Minibinder design review: purine nucleoside phosphorylase BT_4389

The target was the bacterial purine nucleoside phosphorylase BT_4389.

Target sequence: MISITKDKRMLGYESLSSYSNISHFVTTRQGGCSEGNYASFNCTPYSGDEAEKVRRNQTLLMEGMSQIPEELVIPVQTHETNYLLIGDAYLSASSQQRQEMLHGVDALITREPGYCLCISTADCVPVLVYDKKHGAIAAIHAGWRGTVAYIVRDTLLRMEKEFGTSGEDVVACIGPSISLASFEVGEEVYEAFQKNGFDMPRISIRKEETGKHHIDLWEANRMQILAFGVPSGQVELARICTYIHHDEFFSARRLGIKSGRILSGIMIHK

Starting binder: MTPEELARLILAGFKLLKRNPGASRREVYRQIQKEGSGPAAATAHQLLFDMLDQFDIDDPAAAPFEDEEAAARVLRR

The two are predicted to dock like this:
């Protein structure tokens, strides 16, 4: 990944950074005002942090962007496969109505300029999507439940239906998240992936020391992107484990659920 | 919002799920909204499902909360 800001507050993907008509970012823990398990750059509401500190951190985030968004669109994520189109219904809604529409949403899609689609993670897989032909974007939260339920595939299929998105025109990025080495799971999770048709030898190992399975959420989500027809050269993986690198990135498995979140965002310029 | 307020709201949502495990994410949110303000309810909604997701990863049979005081202890950490 490349640094967007001097202080490494915000990182970017090399593949997305070549397009001047979009902005994107992945936040680190650096350069904010939050404290304790939120130290220091928590830009996410809904995590239990002080609203004033979140607001100040979001101001710093927007100052680091090349174009100020009309809105940071940040859903309340509940680990399902529901998506929201940021289109006419959203744009015509009041602020209160928009907040209601954002509940129980784990993926966002749009073609509207100025709306920064955001998702929050701490170990779960963040995916940013750009359709360079149609000027459409997505931000996807893929925890293990979303991954096993094919949220990435389903979101890309929604982009195809809504915008005419084709795999050959997609650039997709998988961000900092928990690695295969760190993502130890129980039998119920392993069996869920097996029952849902995942290539288990490709996405899992069994550690002899513990007798427990580990799941490769990076590969499990990458395979969904490739299956949609995205060329492998247009898929970028950060390959940064948040559990191991919890000094630079928030990790809920390290810090607990009452902690900061990584915010990943993408916006079409006005 | 205090840790006690947040714990109470999370517990309200969790109690609905124990009575009706098939309750939708939206139904859980509406239950939480009966007990608190919009911003507090939104936070409780996300954290409830973050907590349930973590417990499913580590030990899906473990109940995260039995009462409001237990929930408050987790949230004070």
């Amino acid at each position: 990944m490349i640094s967007i800001t001097k202080d490494k507050r915000m990182l970017g993907y090399e593949s997305l950074s070549s397009y001047s008509n979009i902005s994107h970012f992945v936040t680190t823990r650096q350069g904010g005002c939050s404290e304790g398990n939120y130290a220091s750059f928590n830009c996410t509401p809904y995590s239990g942090d002080e609203a004033e500190k979140v607001r100040r951190n979001q101001t710093l985030l927007m100052e680091g962007m090349s174009q100020i968004p009309e809105e940071l669109v940040i859903p309340v994520q509940t680990h399902e496969t529901n998506y929201l189109l940021i289109g006419d219904a959203y744009l015509s809604a009041s602020s209160q109505q928009r907040q209601e529409m954002l509940h129980g949403v784990d993926a966002l899609i749009t073609r509207e300029p100025g709306y920064c689609l955001c998702i929050s993670t701490a170990d779960c897989v963040p995916v940013l999507v750009y359709d360079k032909k149609h000027g459409a974007i997505a931000a996807i939260h893929a925890g293990w439940r979303g991954t096993v339920a094919y949220i990435v595939r389903d979101t890309l299929l929604r982009m195809e239906k809504e915008f005419g998105t084709s795999g050959e025109d997609v650039v997709a990025c998988i961000g900092p998240s928990i690695s295969l080495a760190s993502f130890e799971v129980g039998e119920e999770v392993y069996e869920a992936f097996q029952k849902n048709g995942f290539d288990m030898p490709r996405i899992s190992i069994r550690k002899e020391e513990t007798g427990k399975h580990h799941i490769d959420l990076w590969e499990a989500n990458r395979m969904q992107i490739l299956a949609f027809g995205v060329p492998s050269g247009q898929v970028e993986l950060a390959r940064i484990c948040t559990y191991i690198h919890h000094d630079e990135f928030f990790s809920a498995r390290r810090l607990g659920i009452k902690s900061g979140r990584i915010l990943s965002g993408i916006m079409i310029h006005k | 919002m205090t840790p006690e307020e947040l714990a109470r709201l999370i517990l309200a949502g969790f109690k609905l799920l124990k009575r009706n495990p098939g309750a939708s994410r939206r139904e859980v949110y509406r239950q939480i909204q009966k007990e608190g303000s919009g911003p507090a309810a939104a936070t409780a909604h996300q954290l409830l499902f973050d907590m349930l997701d973590q417990f499913d990863i580590d030990d899906p049979a473990a109940a995260p909360f039995e009462d409001e005081e237990a929930a408050a202890r987790v949230l004070r950490r």

All structures and effects on binding described here were computed, and none was measured experimentally.

1. Modeling suggested that R25K+L47F+F49H hindered recognition of the target, so the starting design remained the parent. On binder helix 2, K25 kept the arginine's contacts with target T78 and E80. On helix 3, F47 reached beyond target I257 to S47 and K258, and H49 stayed against target T78. However, binder Y29 lost its hydrogen bond to target H103, and binder H45 shifted from target V76 and T78 to H103, which may have offset the added packing.

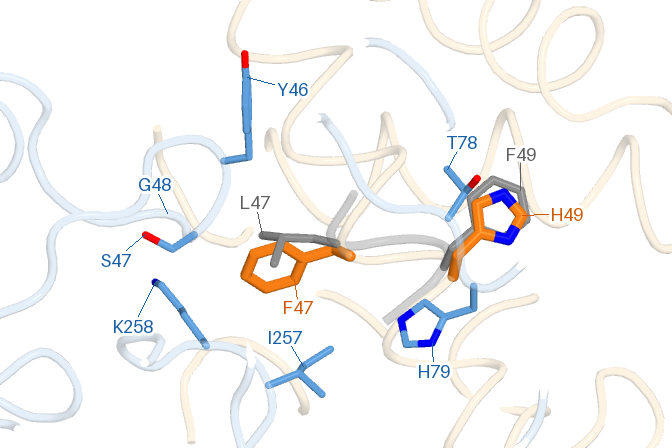
L47F+F49H near target S47, T78, I257 and K258, with old side chains in gray, new ones in orange and target residues in blue. In every panel, a dashed line is a polar contact in that particular model; the text goes by what most predictions agree on, which may be fewer bonds.

2. With Y29H+D50L+D53Y in place, predicted binding was weaker than for the parent. Binder H29 lacked the tyrosine's hydrogen bond to target H103. Nonpolar L50 gave up a hydrogen bond to target H79 and a salt bridge to R261, while binder Y53 gained packing against target C124 and G143 but lost the salt bridge to R145. Extra packing apparently did not repay the missing polar contacts.

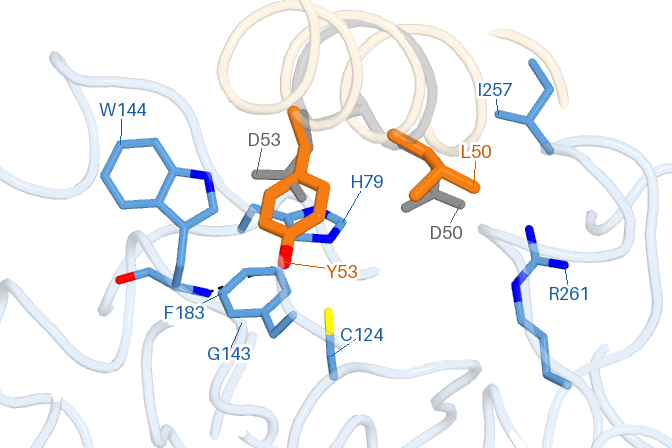
D50L+D53Y beside target H79, C124, G143, W144 and R261.

3. The predicted interface for R26Y+Q46N+D53T+D58Q was far worse than the parent's. The edits removed the binder's charged partners for target E100, R145 and R253, and shortened the glutamine that had bonded to the backbone of target Q77. The candidate could not be placed reliably on the target, so its new contacts were unknown.

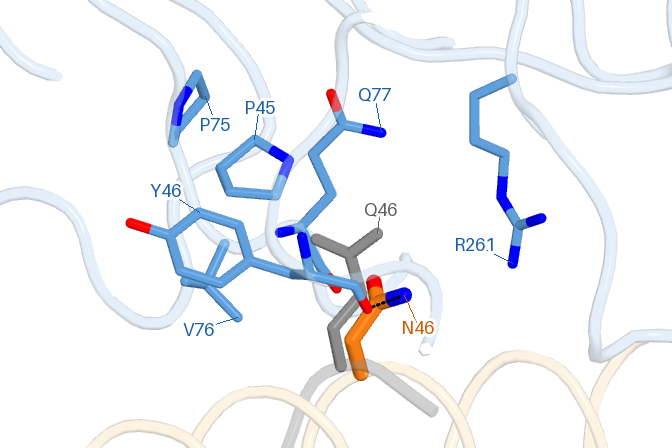
Q46N near target Y46, V76 and Q77.

4. Introduced into the binder, R25M+Q46D+D50L severely compromised the expected affinity. In the parent, these positions had hydrogen-bonded to the target loop at T78, Q77 and H79 respectively, and binder D50 had also paired with target R261. No dependable binding mode emerged, possibly because so much of the hold on one loop was disturbed at once.

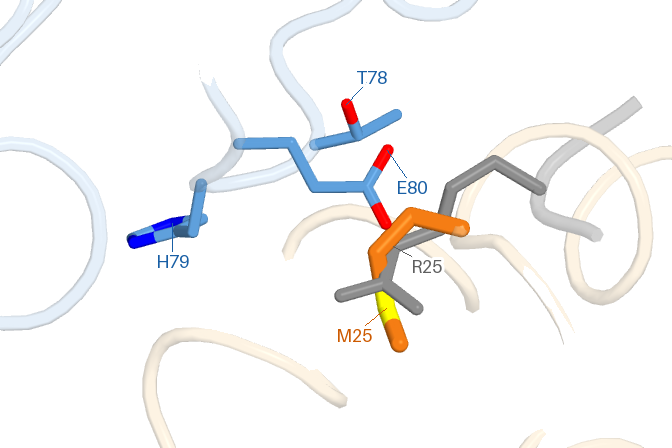
R25M beside target T78, H79 and E80.

5. The computed effect of R25K+A42W+L47W+R77T on binding was strongly negative. Binder R25 had bonded to target T78, A42 and L47 had rested on target Y46 and I257, and the terminal R77 had only grazed the target. Bulky tryptophans may have crowded the interface, but the candidate's placement was too uncertain to show this.

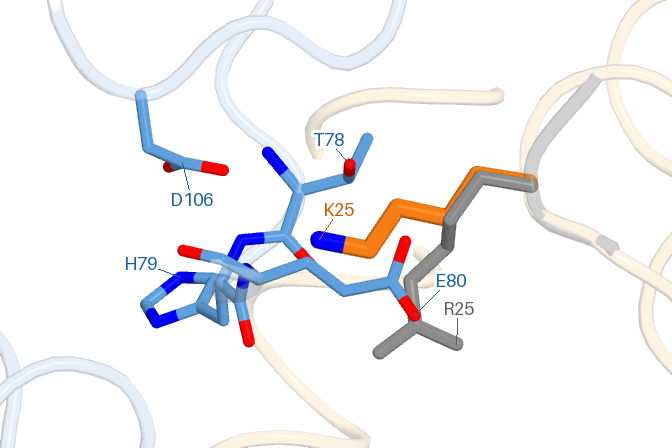
R25K, with the variant laid onto the earlier design's pose, near target T78, H79, E80 and D106.

6. Modeling indicated that T43V enhanced recognition of the target, and this candidate became the parent. The threonine on binder helix 3 had only brushed the target's Y46–G48 loop, whereas valine packed against Y46. Exchanging a hydroxyl for a methyl probably suited that aromatic surface without adding much bulk. Binder R26 also gained hydrogen bonds to the backbone of target M101 and H103.

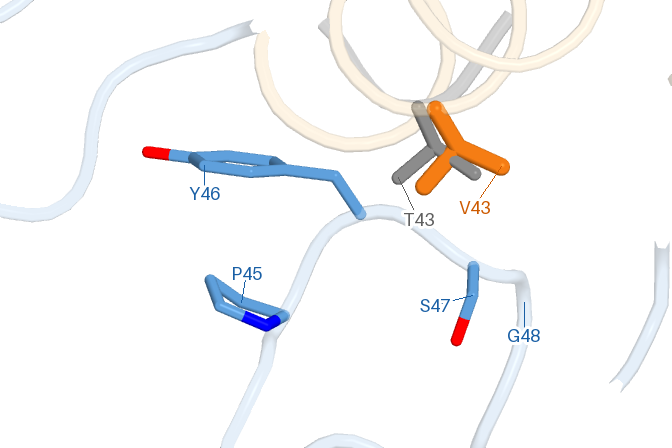
T43V beside target P45, Y46, S47 and G48.

7. With R25S+F49Y+D53E+Q54E in place, modeled binding was stronger than for the parent, and all four edits were carried forward. Binder S25 hydrogen-bonded to target E80 in place of a salt bridge, and Y49 kept the packing against target T78. The longer E53 retained the salt bridge to target R145 while reaching the backbone of W144. Binder E54 traded contact with target I257 for a salt bridge to R253. Acids plausibly suited these arginines, although no single edit could be credited.

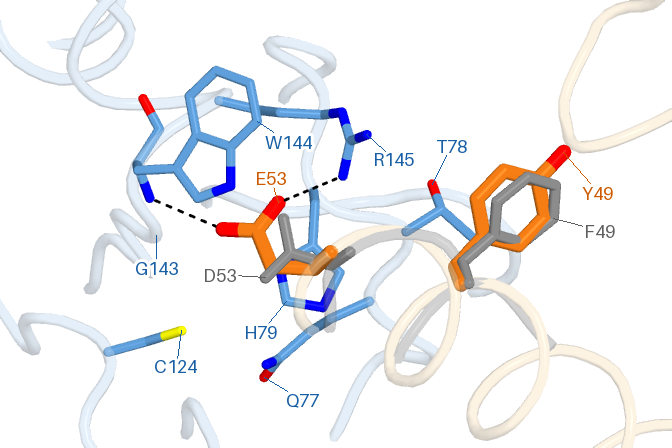
F49Y+D53E near target T78, H79, W144 and R145.

8. The predicted interface for H45S was better than the parent's, and the edit was kept. The histidine on binder helix 3 had lain against target V76, T78 and H103. Serine shed that packing but preserved the hydrogen bond to H103. Binder S25 gained a hydrogen bond to target T78, and binder E53 one to the backbone of target R145, suggesting that the smaller side chain let the binder settle more closely.

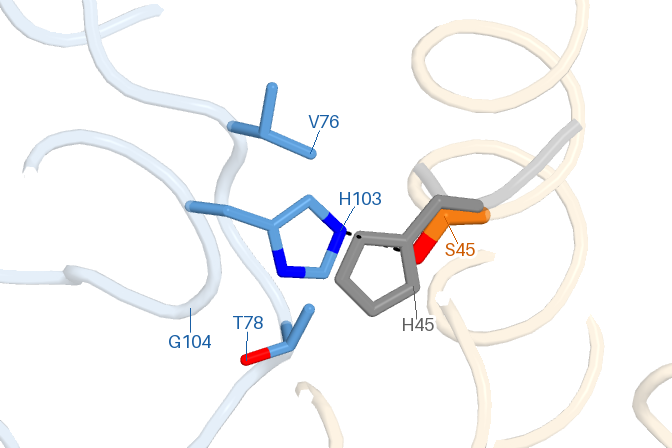
H45S among target V76, T78, H103 and G104.

9. Introducing D50A+L52F+F55Y compromised the expected affinity. Binder A50 still touched target I257 but could not bond to H79 or R261, and binder Q46 lost its hydrogen bond to target Q77. Position 52 kept its backbone bond to target R145, and position 55 had little contact before or after. The missing carboxylate at 50 was the likeliest cause, though it was not tested alone.

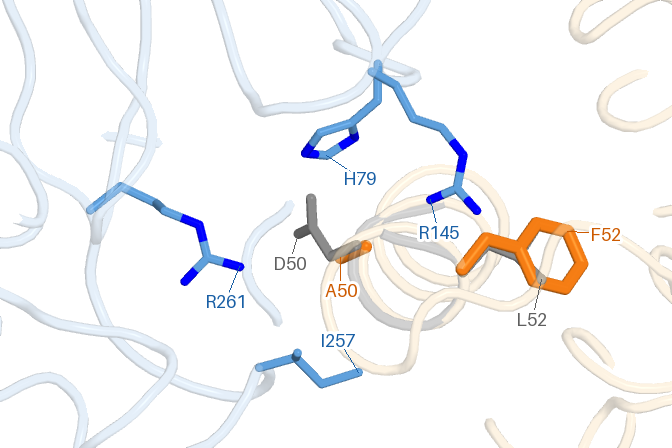
D50A+L52F near target H79, R145, I257 and R261.

10. The computed effect of D56G on binding was roughly neutral, and the parent was retained. This binder loop aspartate had sat near the like charge of target E188, while glycine only skimmed that area. Any relief from repulsion may have been small, or canceled by greater loop flexibility.

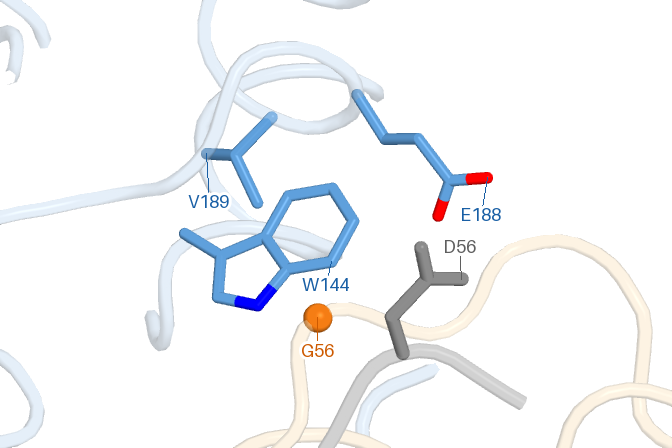
D56G near target W144, E188 and V189.

11. Modeling suggested that P3D+Y29L+D56G left recognition about the same, so the parent stood. On binder helix 1, D3 formed a salt bridge with target K258, which proline had scarcely reached. Binder L29 packed against target H103 as tyrosine had, and G56 again made little contact. Binder S25 lost its hydrogen bond to target T78, and E53 its packing against target R145, perhaps balancing the gain.

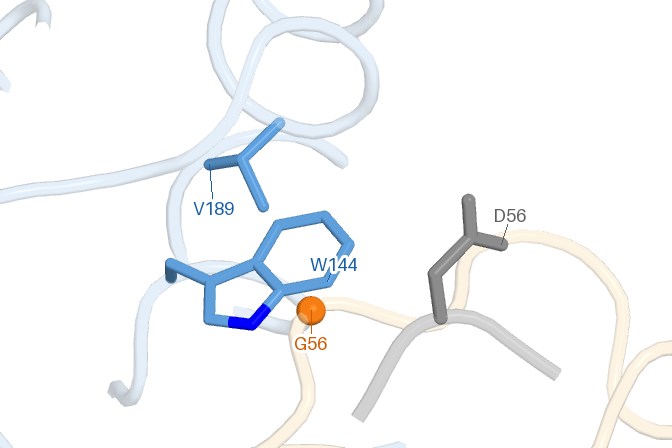
D56G near target W144 and V189, with the old binder laid onto the new pose.

12. With E53K in place, predicted binding was weaker than for the parent. The glutamate had engaged target H79, G143, W144 and R145 through packing, hydrogen bonds and a salt bridge. Lysine kept only packing against H79, and neighboring binder residues L52 and E54 lost their bonds to target R145 and R253. This isolated edit suggested that a positive charge was poorly suited beside target R145.

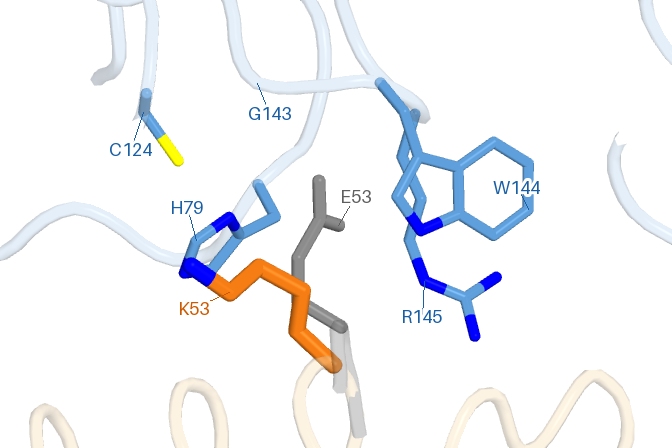
E53K beside target H79, G143, W144 and R145.

13. The predicted interface for P39L was about equal to the parent's, and the edit was not kept. Proline on binder helix 3 had made no lasting contact, whereas leucine reached target Y46. That added contact did not explain the unchanged result.

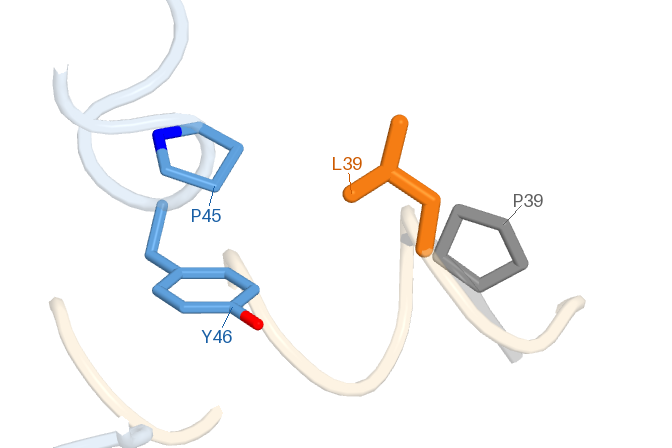
P39L near target P45 and Y46.

14. Introduced together, R26Y+A42G+E53D+E54Y lowered the expected affinity. Binder Y26 bonded to target E100 instead of the backbone of M101 and H103, and G42 largely withdrew from target Y46. The shorter D53 kept the salt bridge to target R145 but lost the bonds to the nearby backbone. Binder Y54 replaced the salt bridge to target R253 with packing. New bonds from binder Y29 and R30 to target E100 apparently could not compensate.

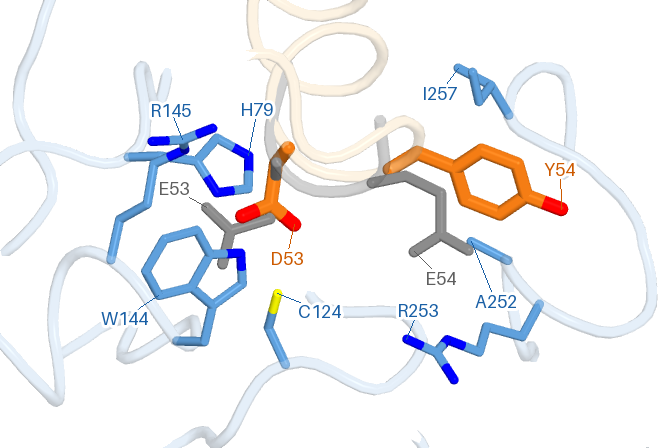
E53D+E54Y near target H79, W144, R145, R253 and I257.

15. The computed effect of Y29N+S45D+E53D on binding was strongly negative. Binder N29 and D45 both hydrogen-bonded to target H103 and packed against it, so that site stayed engaged. Binder D53, however, lost the glutamate's contacts with target G143 and R145, including the salt bridge. Shorter reach was a plausible cause, though the new charge at 45 might also have carried a cost.

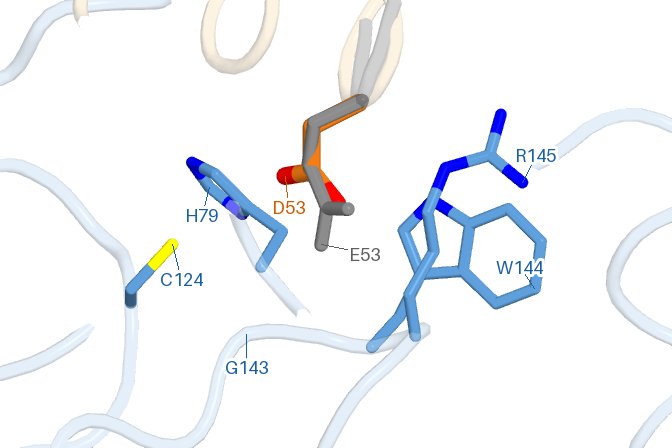
E53D beside target H79, G143, W144 and R145.

16. Modeling indicated that L47A+E53H+E54Q+R77G greatly hindered recognition of the target. Binder H53 preserved much of the glutamate's packing, but neither it nor Q54 kept the salt bridges to target R145 and R253. Binder A47 lost most of leucine's contact with target S47 and I257, while position 77 had been marginal already. The lost charge pairs and hydrophobic contact may both have contributed.

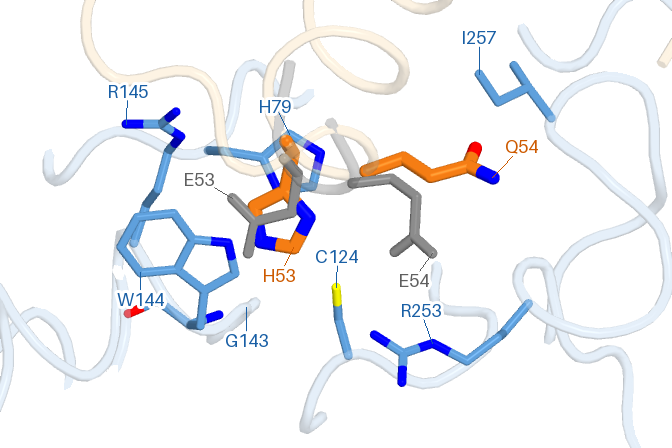
E53H+E54Q near target H79, W144, R145, R253 and I257.

17. With P3D+D58T+P64E in place, predicted binding was stronger than for the parent, and the edits were adopted. Binder D3 again paired with target K258. In the binder loop, T58 packed against target W144 where aspartate had made no stable contact, and D56 gained a hydrogen bond to the backbone of target G186. Position 64 stayed off the interface. Threonine's methyl group may have suited the tryptophan ring, but the three contributions were not separated.

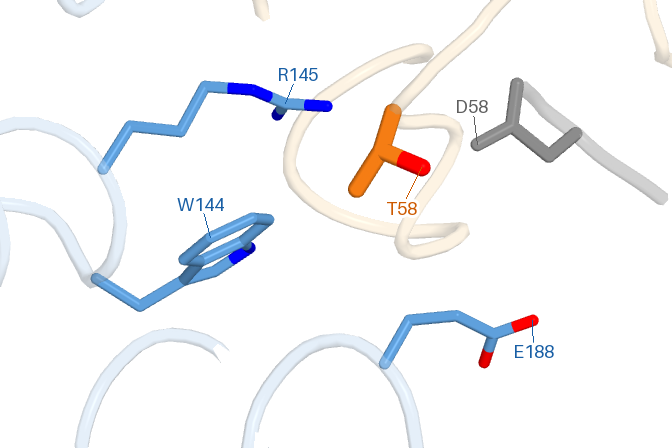
D58T near target W144, R145 and E188, with the old binder laid onto the new pose.

Candidate 17 was the best design overall, carrying P3D+R25S+T43V+H45S+F49Y+D53E+Q54E+D58T+P64E. Its predicted binding was far better than that of the starting design, and its interface was modeled with confidence.

Final binder: MTDEELARLILAGFKLLKRNPGASSREVYRQIQKEGSGPAAAVASQLLYDMLEEFDITDPAAAEFEDEEAAARVLRR

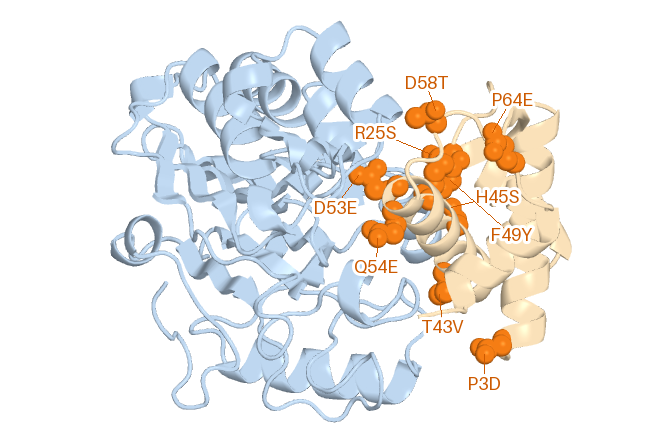
The final complex, with the target in pale blue, the binder in pale orange and side chains that differ from the start as orange spheres.

The predictions favored an acidic stretch on binder helix 3, with D50 facing target H79 and R261, E53 facing target W144 and R145, and E54 facing target R253. Position 53 had the clearest evidence, and glutamate appeared to supply both the charge and the reach it needed. Every candidate that removed the acid at 50 or 53, or shortened E53, fared worse, although only E53K isolated such a change.

Earlier on that helix, single edits supported compact side chains: hydrophobic V43 against target Y46 and small, polar S45 beside target H103. The best design also kept Q46 bonded to the backbone of target Q77, aromatic Y49 on target T78, and aliphatic L47 and M51 on target I257. From helix 2, S25 hydrogen-bonded to target T78 and E80, and R26 to the backbone of target M101 and H103. Binder D3 near target K258 and T58 on target W144 were favored only as part of a group.

The predictions argued against a positive charge at binder position 53, against trading helix 3's salt bridges for packing and, less certainly, against tryptophans at 42 and 47. An extra contact alone, as with P39L, did not ensure better predicted binding.